The starting design is a 94-residue minibinder that lays its first two helices against a mostly helical patch of ClpS, the bacterial ATP-dependent Clp protease adapter protein. None of the binders here has been made or tested, so every structure and every effect on binding is a prediction.

Target sequence: MSAMNEQDPRHQEGVAVKERPETRKPPMYQVIMHNDDYTPMEFVVGVLQVVFNKSVPVAHEIMLSVHKGGRGMCGVFPHEVAVAKMNKVHKMARANQFPLRCSVEAT

Starting design: SEEQKEEAKELIELFKELAEFMLEQIEAAAEKGEGPLKKGLRQLKFFKRIFILFTKELIKKGASPESIKELKELFPKIKKRFKKLIKEIKEKEQ

Predicted structure:
Amino acid sequence: MSAMNEQDPRHQEGVAVKERPETRKPPMYQVIMHNDDYTPMEFVVGVLQVVFNKSVPVAHEIMLSVHKGGRGMCGVFPHEVAVAKMNKVHKMARANQFPLRCSVEAT
Amino acid sequence: SEEQKEEAKELIELFKELAEFMLEQIEAAAEKGEGPLKKGLRQLKFFKRIFILFTKELIKKGASPESIKELKELFPKIKKRFKKLIKEIKEKEQ
């Protein structure tokens, strides 16, 4: 009974490190938009619609949050996507000579 | 439906809140002497666009005729407030 089994192999976890748990979804990050005194409100709404796919009322609500509260949450994405969206916002803003800034923060 | 009535109410309140905030920003710019006429003209134009967008949003969401009428009645009243403030700013800059 002893040796009949095919236990071998090195399906060993040591080599494959297969025991490390893997999440099926990536860690998520929020993109935060920050207020400034120079970027027009219309531009902020446009960015929220174009970059973050916000509806008309939601884009206006976020814009108001940015201006009244100093910051607004634009969306939650995997890290690479959040960084890409932040960079797109910065590129659009600087092309129009606005100082608008976003940051990427862990959720 | 009741969801449609609540959504319409929220949109109208957001419209009012946006308008009040824009008027406050023009007044602050005037107090600081930081380009209030330019800001006022830009924000009046933005206010007119918000009216069009929010009217379209109410229609898209199936809002009642009463809700759409409420927004349409608010628009000229608030527009007059923008125009009065801008006129006052123009007179002070001359």
């Amino acid at each position: 009974m002893s040796a009949m089994n095919e236990q071998d192999p090195r399906h060993q976890e040591g080599v494959a490190v297969k025991e490390r748990p893997e999440t099926r979804k990536p860690p998520m990050y929020q993109v935060i938009m920050h207020n400034d005194d120079y970027t027009p409100m219309e531009f902020v709404v446009g960015v929220l619609q174009v970059v973050f796919n916000k509806s008309v009322p939601v884009a206006h609500e976020i814009m108001l949050s940015v201006h009244k509260g100093g910051r607004g949450m634009c969306g939650v994405f995997p890290h690479e996507v959040a960084v890409a969206k932040m960079n797109k916002v910065h590129k659009m803003a600087r092309a129009n000579q606005f100082p608008l800034r976003c940051s990427v923060e862990a959720t | 439906s009741e969801e449609q009535k609540e959504e319409a109410k929220e949109l109208i309140e957001l419209f009012k809140e946006l308008a009040e905030f824009m008027l406050e920003q023009i007044e602050a710019a005037a107090e600081k002497g930081e380009g209030p006429l330019k800001k006022g003209l830009r924000q009046l134009k933005f206010f007119k666009r918000i009216f069009i967008l929010f009217t379209k949003e109410l229609i898209k969401k199936g809002a009642s005729p009463e809700s759409i009428k409420e927004l349409k009645e608010l628009f000229p009243k608030i527009k007059k407030r923008f125009k009065k403030l801008i006129k006052e700013i123009k007179e002070k800059e001359q």

From the binder's first helix, Leu11, Leu14, Glu17, Leu18 and Phe21 follow a stretch of ClpS running from Pro57 to Lys68, with Phe21 and Met22 reaching the target's Met41. From the second helix, Phe46 sits against the target's Met41, Glu42 and Met63, while Ile50, Phe54 and Glu57 cover the area around its Val56, Pro57 and His60. Each mutant of the binder is compared with the reference, meaning the best design so far.

## L11F

Binder Leu11 rests on the target's Pro57, so what happens when L11F puts an aromatic ring there? Predicted binding is weaker, and the edit is dropped. Phe11 meets the same proline and finds no other partner, which suggests that the extra bulk has nothing useful to do.

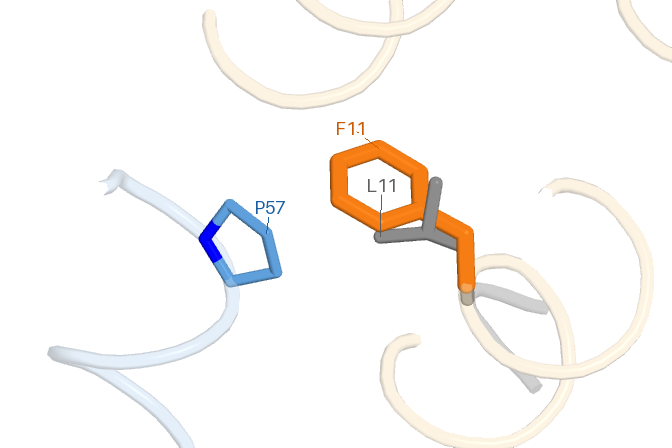
L11F beside target Pro57, with the old side chain in gray, the new one in orange and the target in blue. Each close-up shows one of several predicted models, with close polar atoms joined by dashes; the text follows the consensus of the predictions, so the two can differ.

## E17Q and I50L

Binder Glu17 lies against the target's Leu64 and forms a salt bridge with its Lys68, while binder Ile50 touches target His60. How do E17Q and I50L fare together? Predicted affinity falls sharply, and neither edit is kept.

The mutant cannot be placed reliably on ClpS. Losing the charge pair could be responsible, as could reshaping the side chain next to His60, but the two effects cannot be separated.

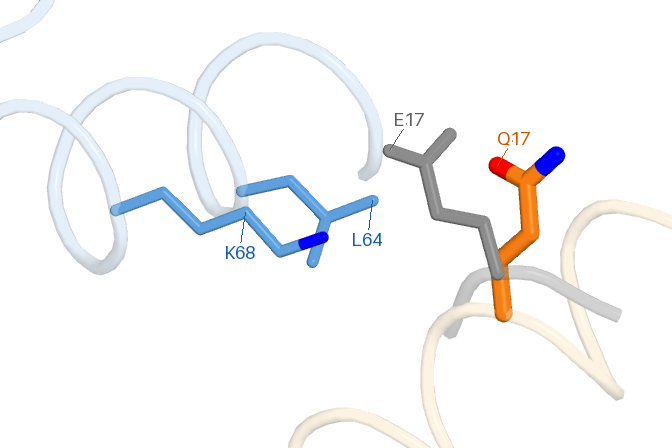
The E17Q edit, with target Leu64 and Lys68.

## F21W and F46M

What if F21W enlarges the ring that touches target Met41, Leu64, His67 and Lys68, while F46M removes the ring that touches target Met41, Glu42 and Met63? The result is a far poorer predicted binder, so the reference stands.

No dependable bound arrangement emerges. Two broadly connected side chains change shape at once, and either or both may spoil the fit.

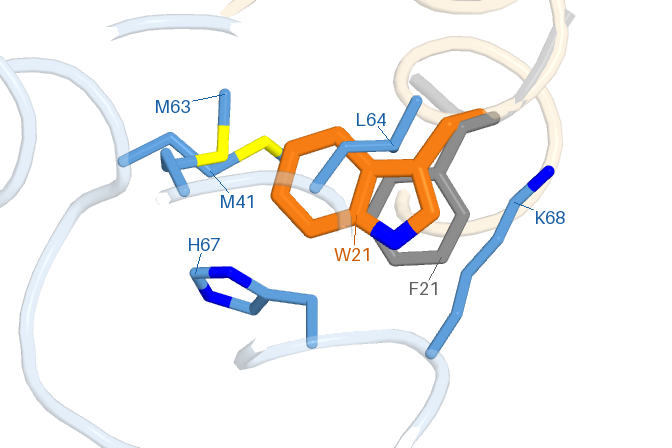
F21W laid onto the earlier design's pose, among target Met41, Met63, Leu64, His67 and Lys68.

## L14I

Binder Leu14 sits against the target's Pro57 and Glu61. Does it matter if L14I swaps it for its isomer? The swap is expected to hurt badly and is discarded. The binder's position on ClpS becomes uncertain. Isoleucine is just as greasy but branches closer to the backbone, so this spot may depend on leucine's particular shape.

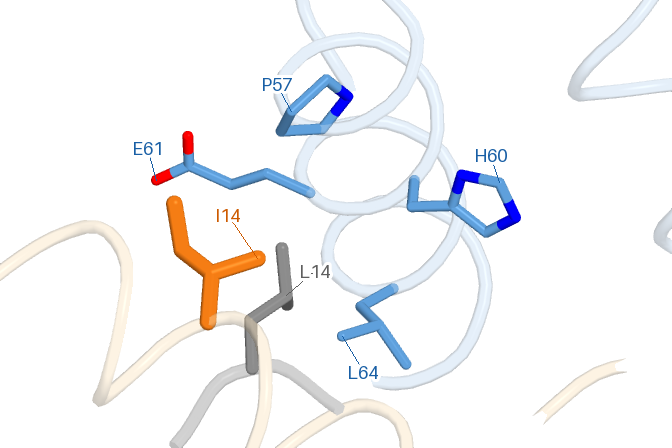
L14I, with target Pro57, His60, Glu61 and Leu64.

## L53Y

On the binder's second helix, Leu53 only grazes the target's Val56 and His60. What does the longer reach of L53Y bring? Predicted affinity decreases steeply, and leucine stays. There is no trustworthy complex to inspect, but a rigid tyrosine ring may need more room than this edge of the interface offers.

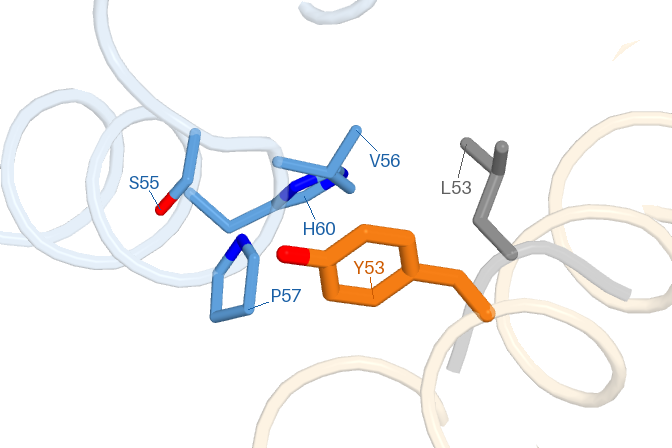
L53Y near target Ser55, Val56, Pro57 and His60.

## L18V

How does the interface respond when L18V shortens binder Leu18, which leans on the target's His60 and Leu64? Predicted binding is stronger, and this mutant becomes the reference.

Val18 touches the same two residues, so the contacts alone do not explain the gain. One possibility is that a smaller hydrophobic side chain lets the helices settle together more comfortably.

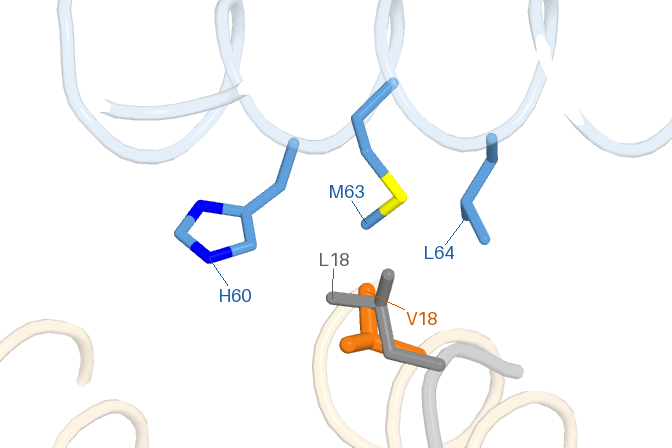
L18V facing target His60, Met63 and Leu64.

## Q25M

Binder Gln25 makes only glancing contact with the target's Met41 and His67. What comes of trading its polar amide for a nonpolar chain in Q25M? Predicted binding is much weaker, so the edit is left behind.

Met25 does settle against Met41, but elsewhere binder Phe54 loses its contact with target Val56. The new contact may come at the price of a shift across the interface.

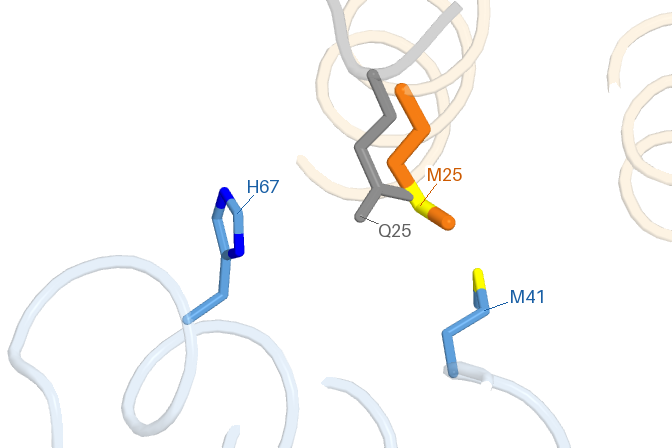
Q25M, with target Met41 and His67.

## L11W

Back at binder Leu11 and its partner, target Pro57, what does the double ring of L11W do? Predicted affinity falls, and the reference is unchanged.

Trp11 still meets Pro57, and binder Phe54 now reaches that proline too, but binder Phe46 comes away from target Met41. As with phenylalanine, the larger side chain finds no new partner of its own, and here it seems to nudge the binder out of position.

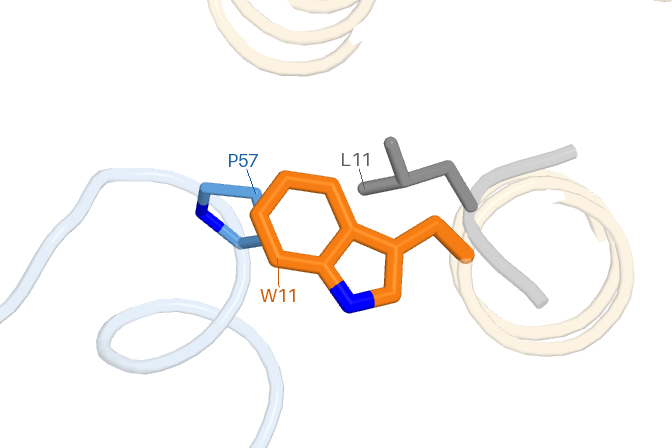
L11W next to target Pro57.

## L14K

Binder Leu14 touches both Pro57 and the negatively charged Glu61 of the target. How does a positive charge, L14K, do in its place? This mutant is a much poorer predicted binder and is set aside.

A salt bridge looks plausible on paper, but no reliable binding geometry appears. Lysine is costly to shield from water, and together with L14I, the result suggests that a well-shaped nonpolar contact is what counts here.

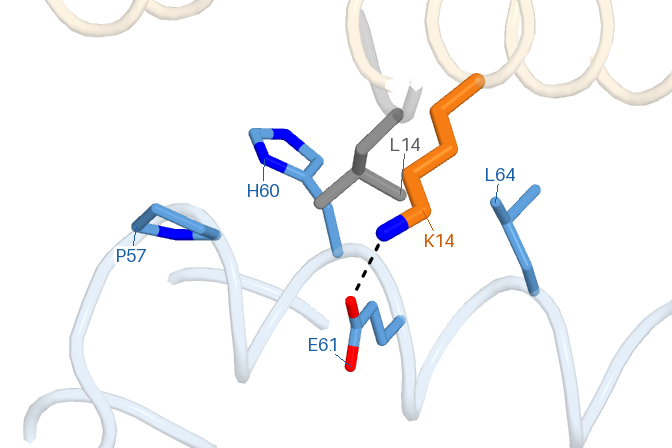
L14K among target Pro57, His60, Glu61 and Leu64.

## L11G

What if L11G removes the side chain that binder Leu11 rests on target Pro57? Predicted affinity decreases greatly, so leucine is retained.

Gly11 has no lasting contact with ClpS, although binder Phe54 picks up Pro57. Glycine probably both gives up nonpolar contact and loosens the helix. With the two aromatic edits also faring poorly, leucine looks about the size this spot accommodates.

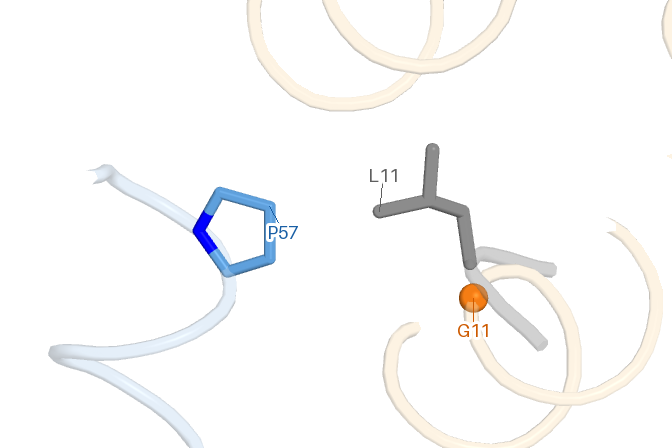
L11G beside target Pro57.

## Q43L

Gln43, on the binder's second helix, just brushes the target's Met41. What is the effect of making it hydrophobic with Q43L? Predicted affinity rises, and Q43L joins L18V in the reference.

Leu43 now nestles against Met41, whose nonpolar side chain is likely a better match for leucine than for an amide. Unlike Q25M, this approach to Met41 costs no contact elsewhere.

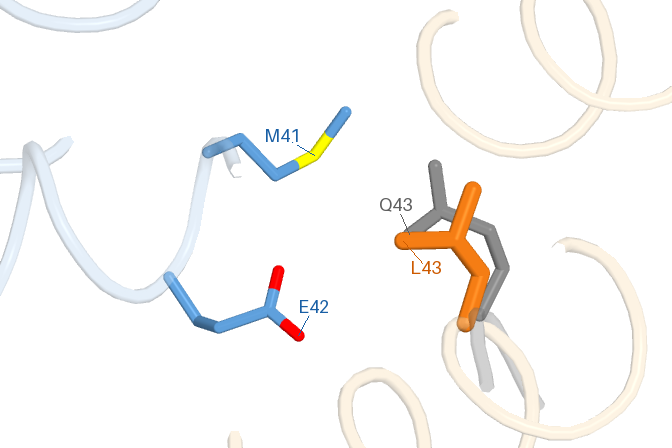
Q43L, with target Met41 and Glu42.

## R42A and L43V

Binder Arg42 lies along target Glu42 and forms a salt bridge with it, next to the contact between binder Leu43 and target Met41. What happens when R42A and L43V shorten both? The pair is expected to hurt a great deal and is not carried forward.

Ala42 loses touch with ClpS, Val43 only skims target Glu42, and binder Ile50 parts from target His60. Both shorter side chains appear unable to reach their former partners, though their shares of the damage are unknown.

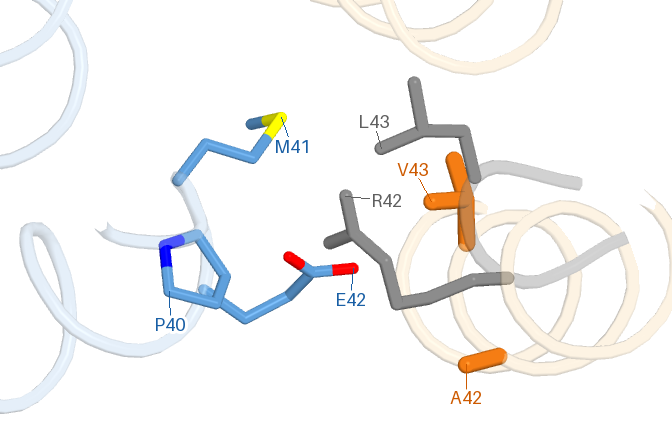
R42A and L43V near target Pro40, Met41 and Glu42.

## I50S and P76E

Binder Ile50 presses on target His60, whereas Pro76, in the binder's third helix, has no regular contact with ClpS. Where do I50S and P76E lead? Predicted affinity increases, and both edits enter the reference.

Ser50 stays against His60 and adds a hydrogen bond to it. Binder Phe46 also gains target Val45, and binder Phe54 gains target Pro57. A small hydroxyl side chain may suit the histidine's polar ring while letting its neighbors draw closer. Glu76 stays off the target, but replacing a proline could steady its helix, so neither edit can take sole credit.

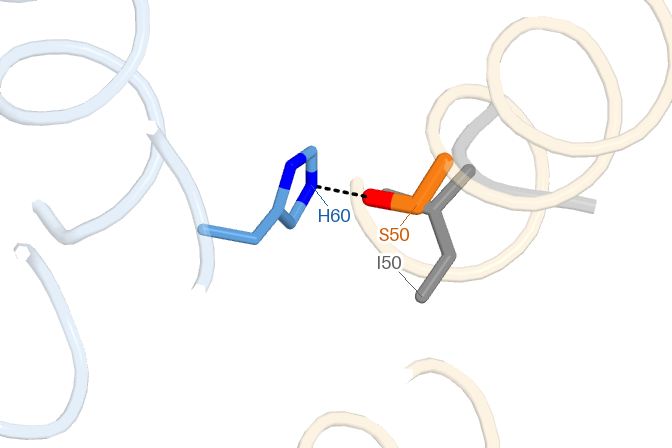
I50S beside target His60.

## L44F

Binder Leu44 is in the second helix but makes no sustained contact with ClpS. Does enlarging it with L44F make a difference? Predicted binding is about the same, and the reference keeps leucine. Phe44 does not engage the target either, which probably explains the indifference.

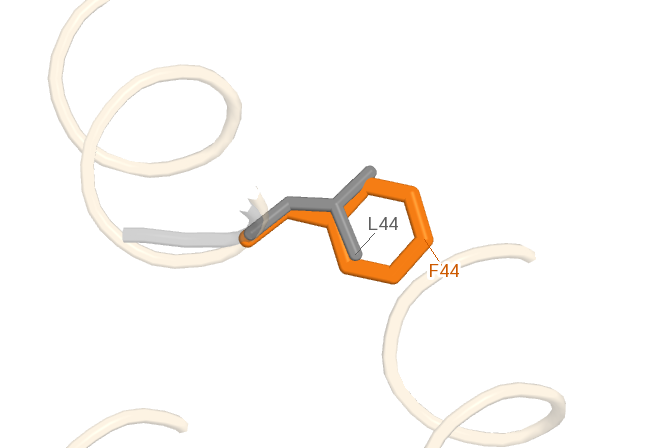
L44F, with no target residue close enough to be drawn.

## K56Q

What about K56Q, which removes the charge of binder Lys56, another second-helix residue without a steady partner on ClpS? Predicted affinity hardly moves, and the edit is not adopted. Gln56 also stays clear of the target. Binder Leu43 loses its contact with target Met41 in this model, and the contacts do not explain why that costs so little.

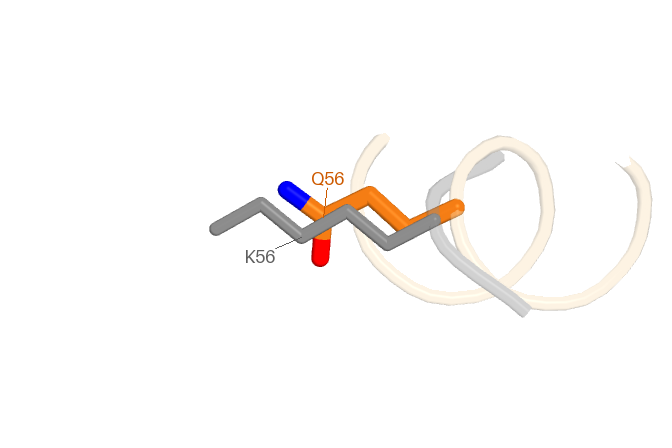
K56Q, with no target residue near enough to show.

## G33K and S67A

Neither Gly33, in a binder loop, nor Ser67, in its third helix, touches ClpS consistently. How does the design take G33K and S67A? It is a comparable predicted binder, so the reference holds. Both new side chains remain off the interface, where they presumably have little influence.

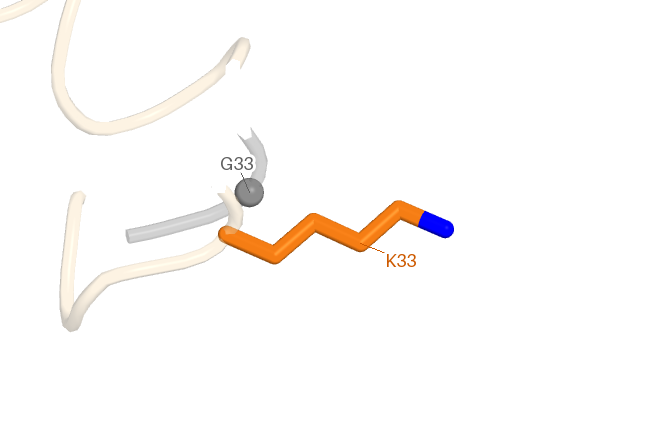
G33K, with no target residue within drawing range.

## F21Y

Binder Phe21 is surrounded by the target's Met41, Leu64, His67 and Lys68. What changes when F21Y adds a hydroxyl to its ring? Predicted affinity is essentially level, and phenylalanine stays.

Tyr21 keeps the same partners, suggesting that the shared six-membered ring does the work. Whether tryptophan would fit remains open, since F21W came only alongside F46M.

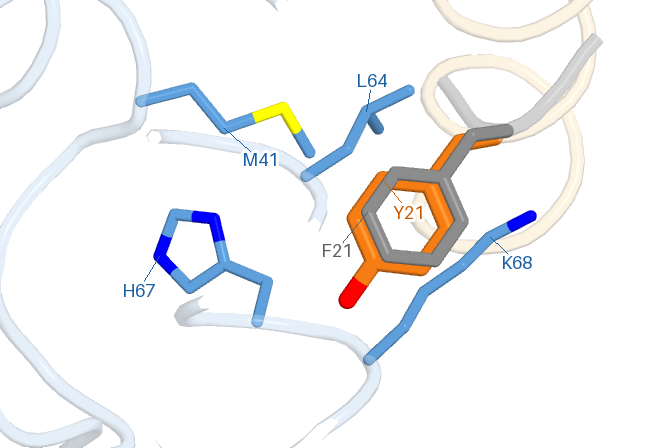
F21Y among target Met41, Leu64, His67 and Lys68.

## The final design

The best design overall is the reference reached with I50S and P76E, which also carries L18V and Q43L. Its predicted binding is far stronger than that of the starting design, and its interface is modelled with confidence.

Final sequence: SEEQKEEAKELIELFKEVAEFMLEQIEAAAEKGEGPLKKGLRLLKFFKRSFILFTKELIKKGASPESIKELKELFEKIKKRFKKLIKEIKEKEQ

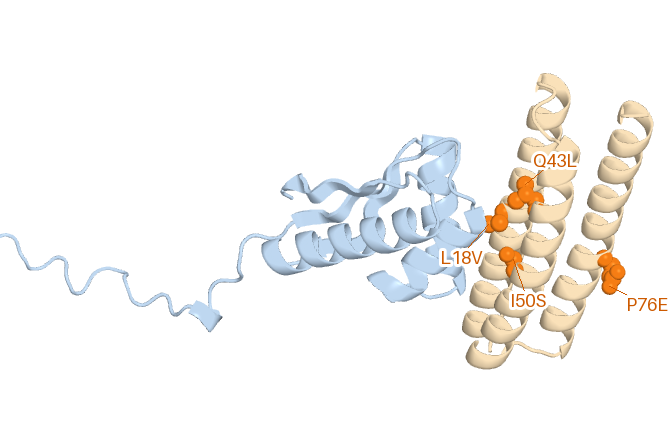
The final complex, with ClpS in pale blue, the binder in pale orange and the side chains changed by L18V, Q43L, I50S and P76E as orange spheres.

## What ClpS wants from a binder

The predictions favor a closely fitted, mostly nonpolar face built from two helices. On the first, that means leucines at binder positions 11 and 14 against target Pro57, a compact valine at 18 against target His60 and Leu64, and phenylalanine or tyrosine at 21. On the second, it means leucine at 43 against target Met41, with the binder's Phe46 covering target Met41, Glu42 and Val45, and its Phe54 covering target Val56, Pro57 and His60.

The favored design also matches polar groups on the target: binder Glu17 pairs with target Lys68, binder Arg42 with target Glu42, and binder Ser50 with target His60. Each of these positions changed only alongside another, so their individual worth is less certain.

The predictions argue against aromatic rings or glycine at binder position 11, isoleucine or lysine at 14, methionine at 25, tyrosine at 53, and shortening 42 and 43 together. Edits confined to positions off the interface change little. On this surface, predicted affinity appears to depend more on how each side chain fits than on how large or hydrophobic it is.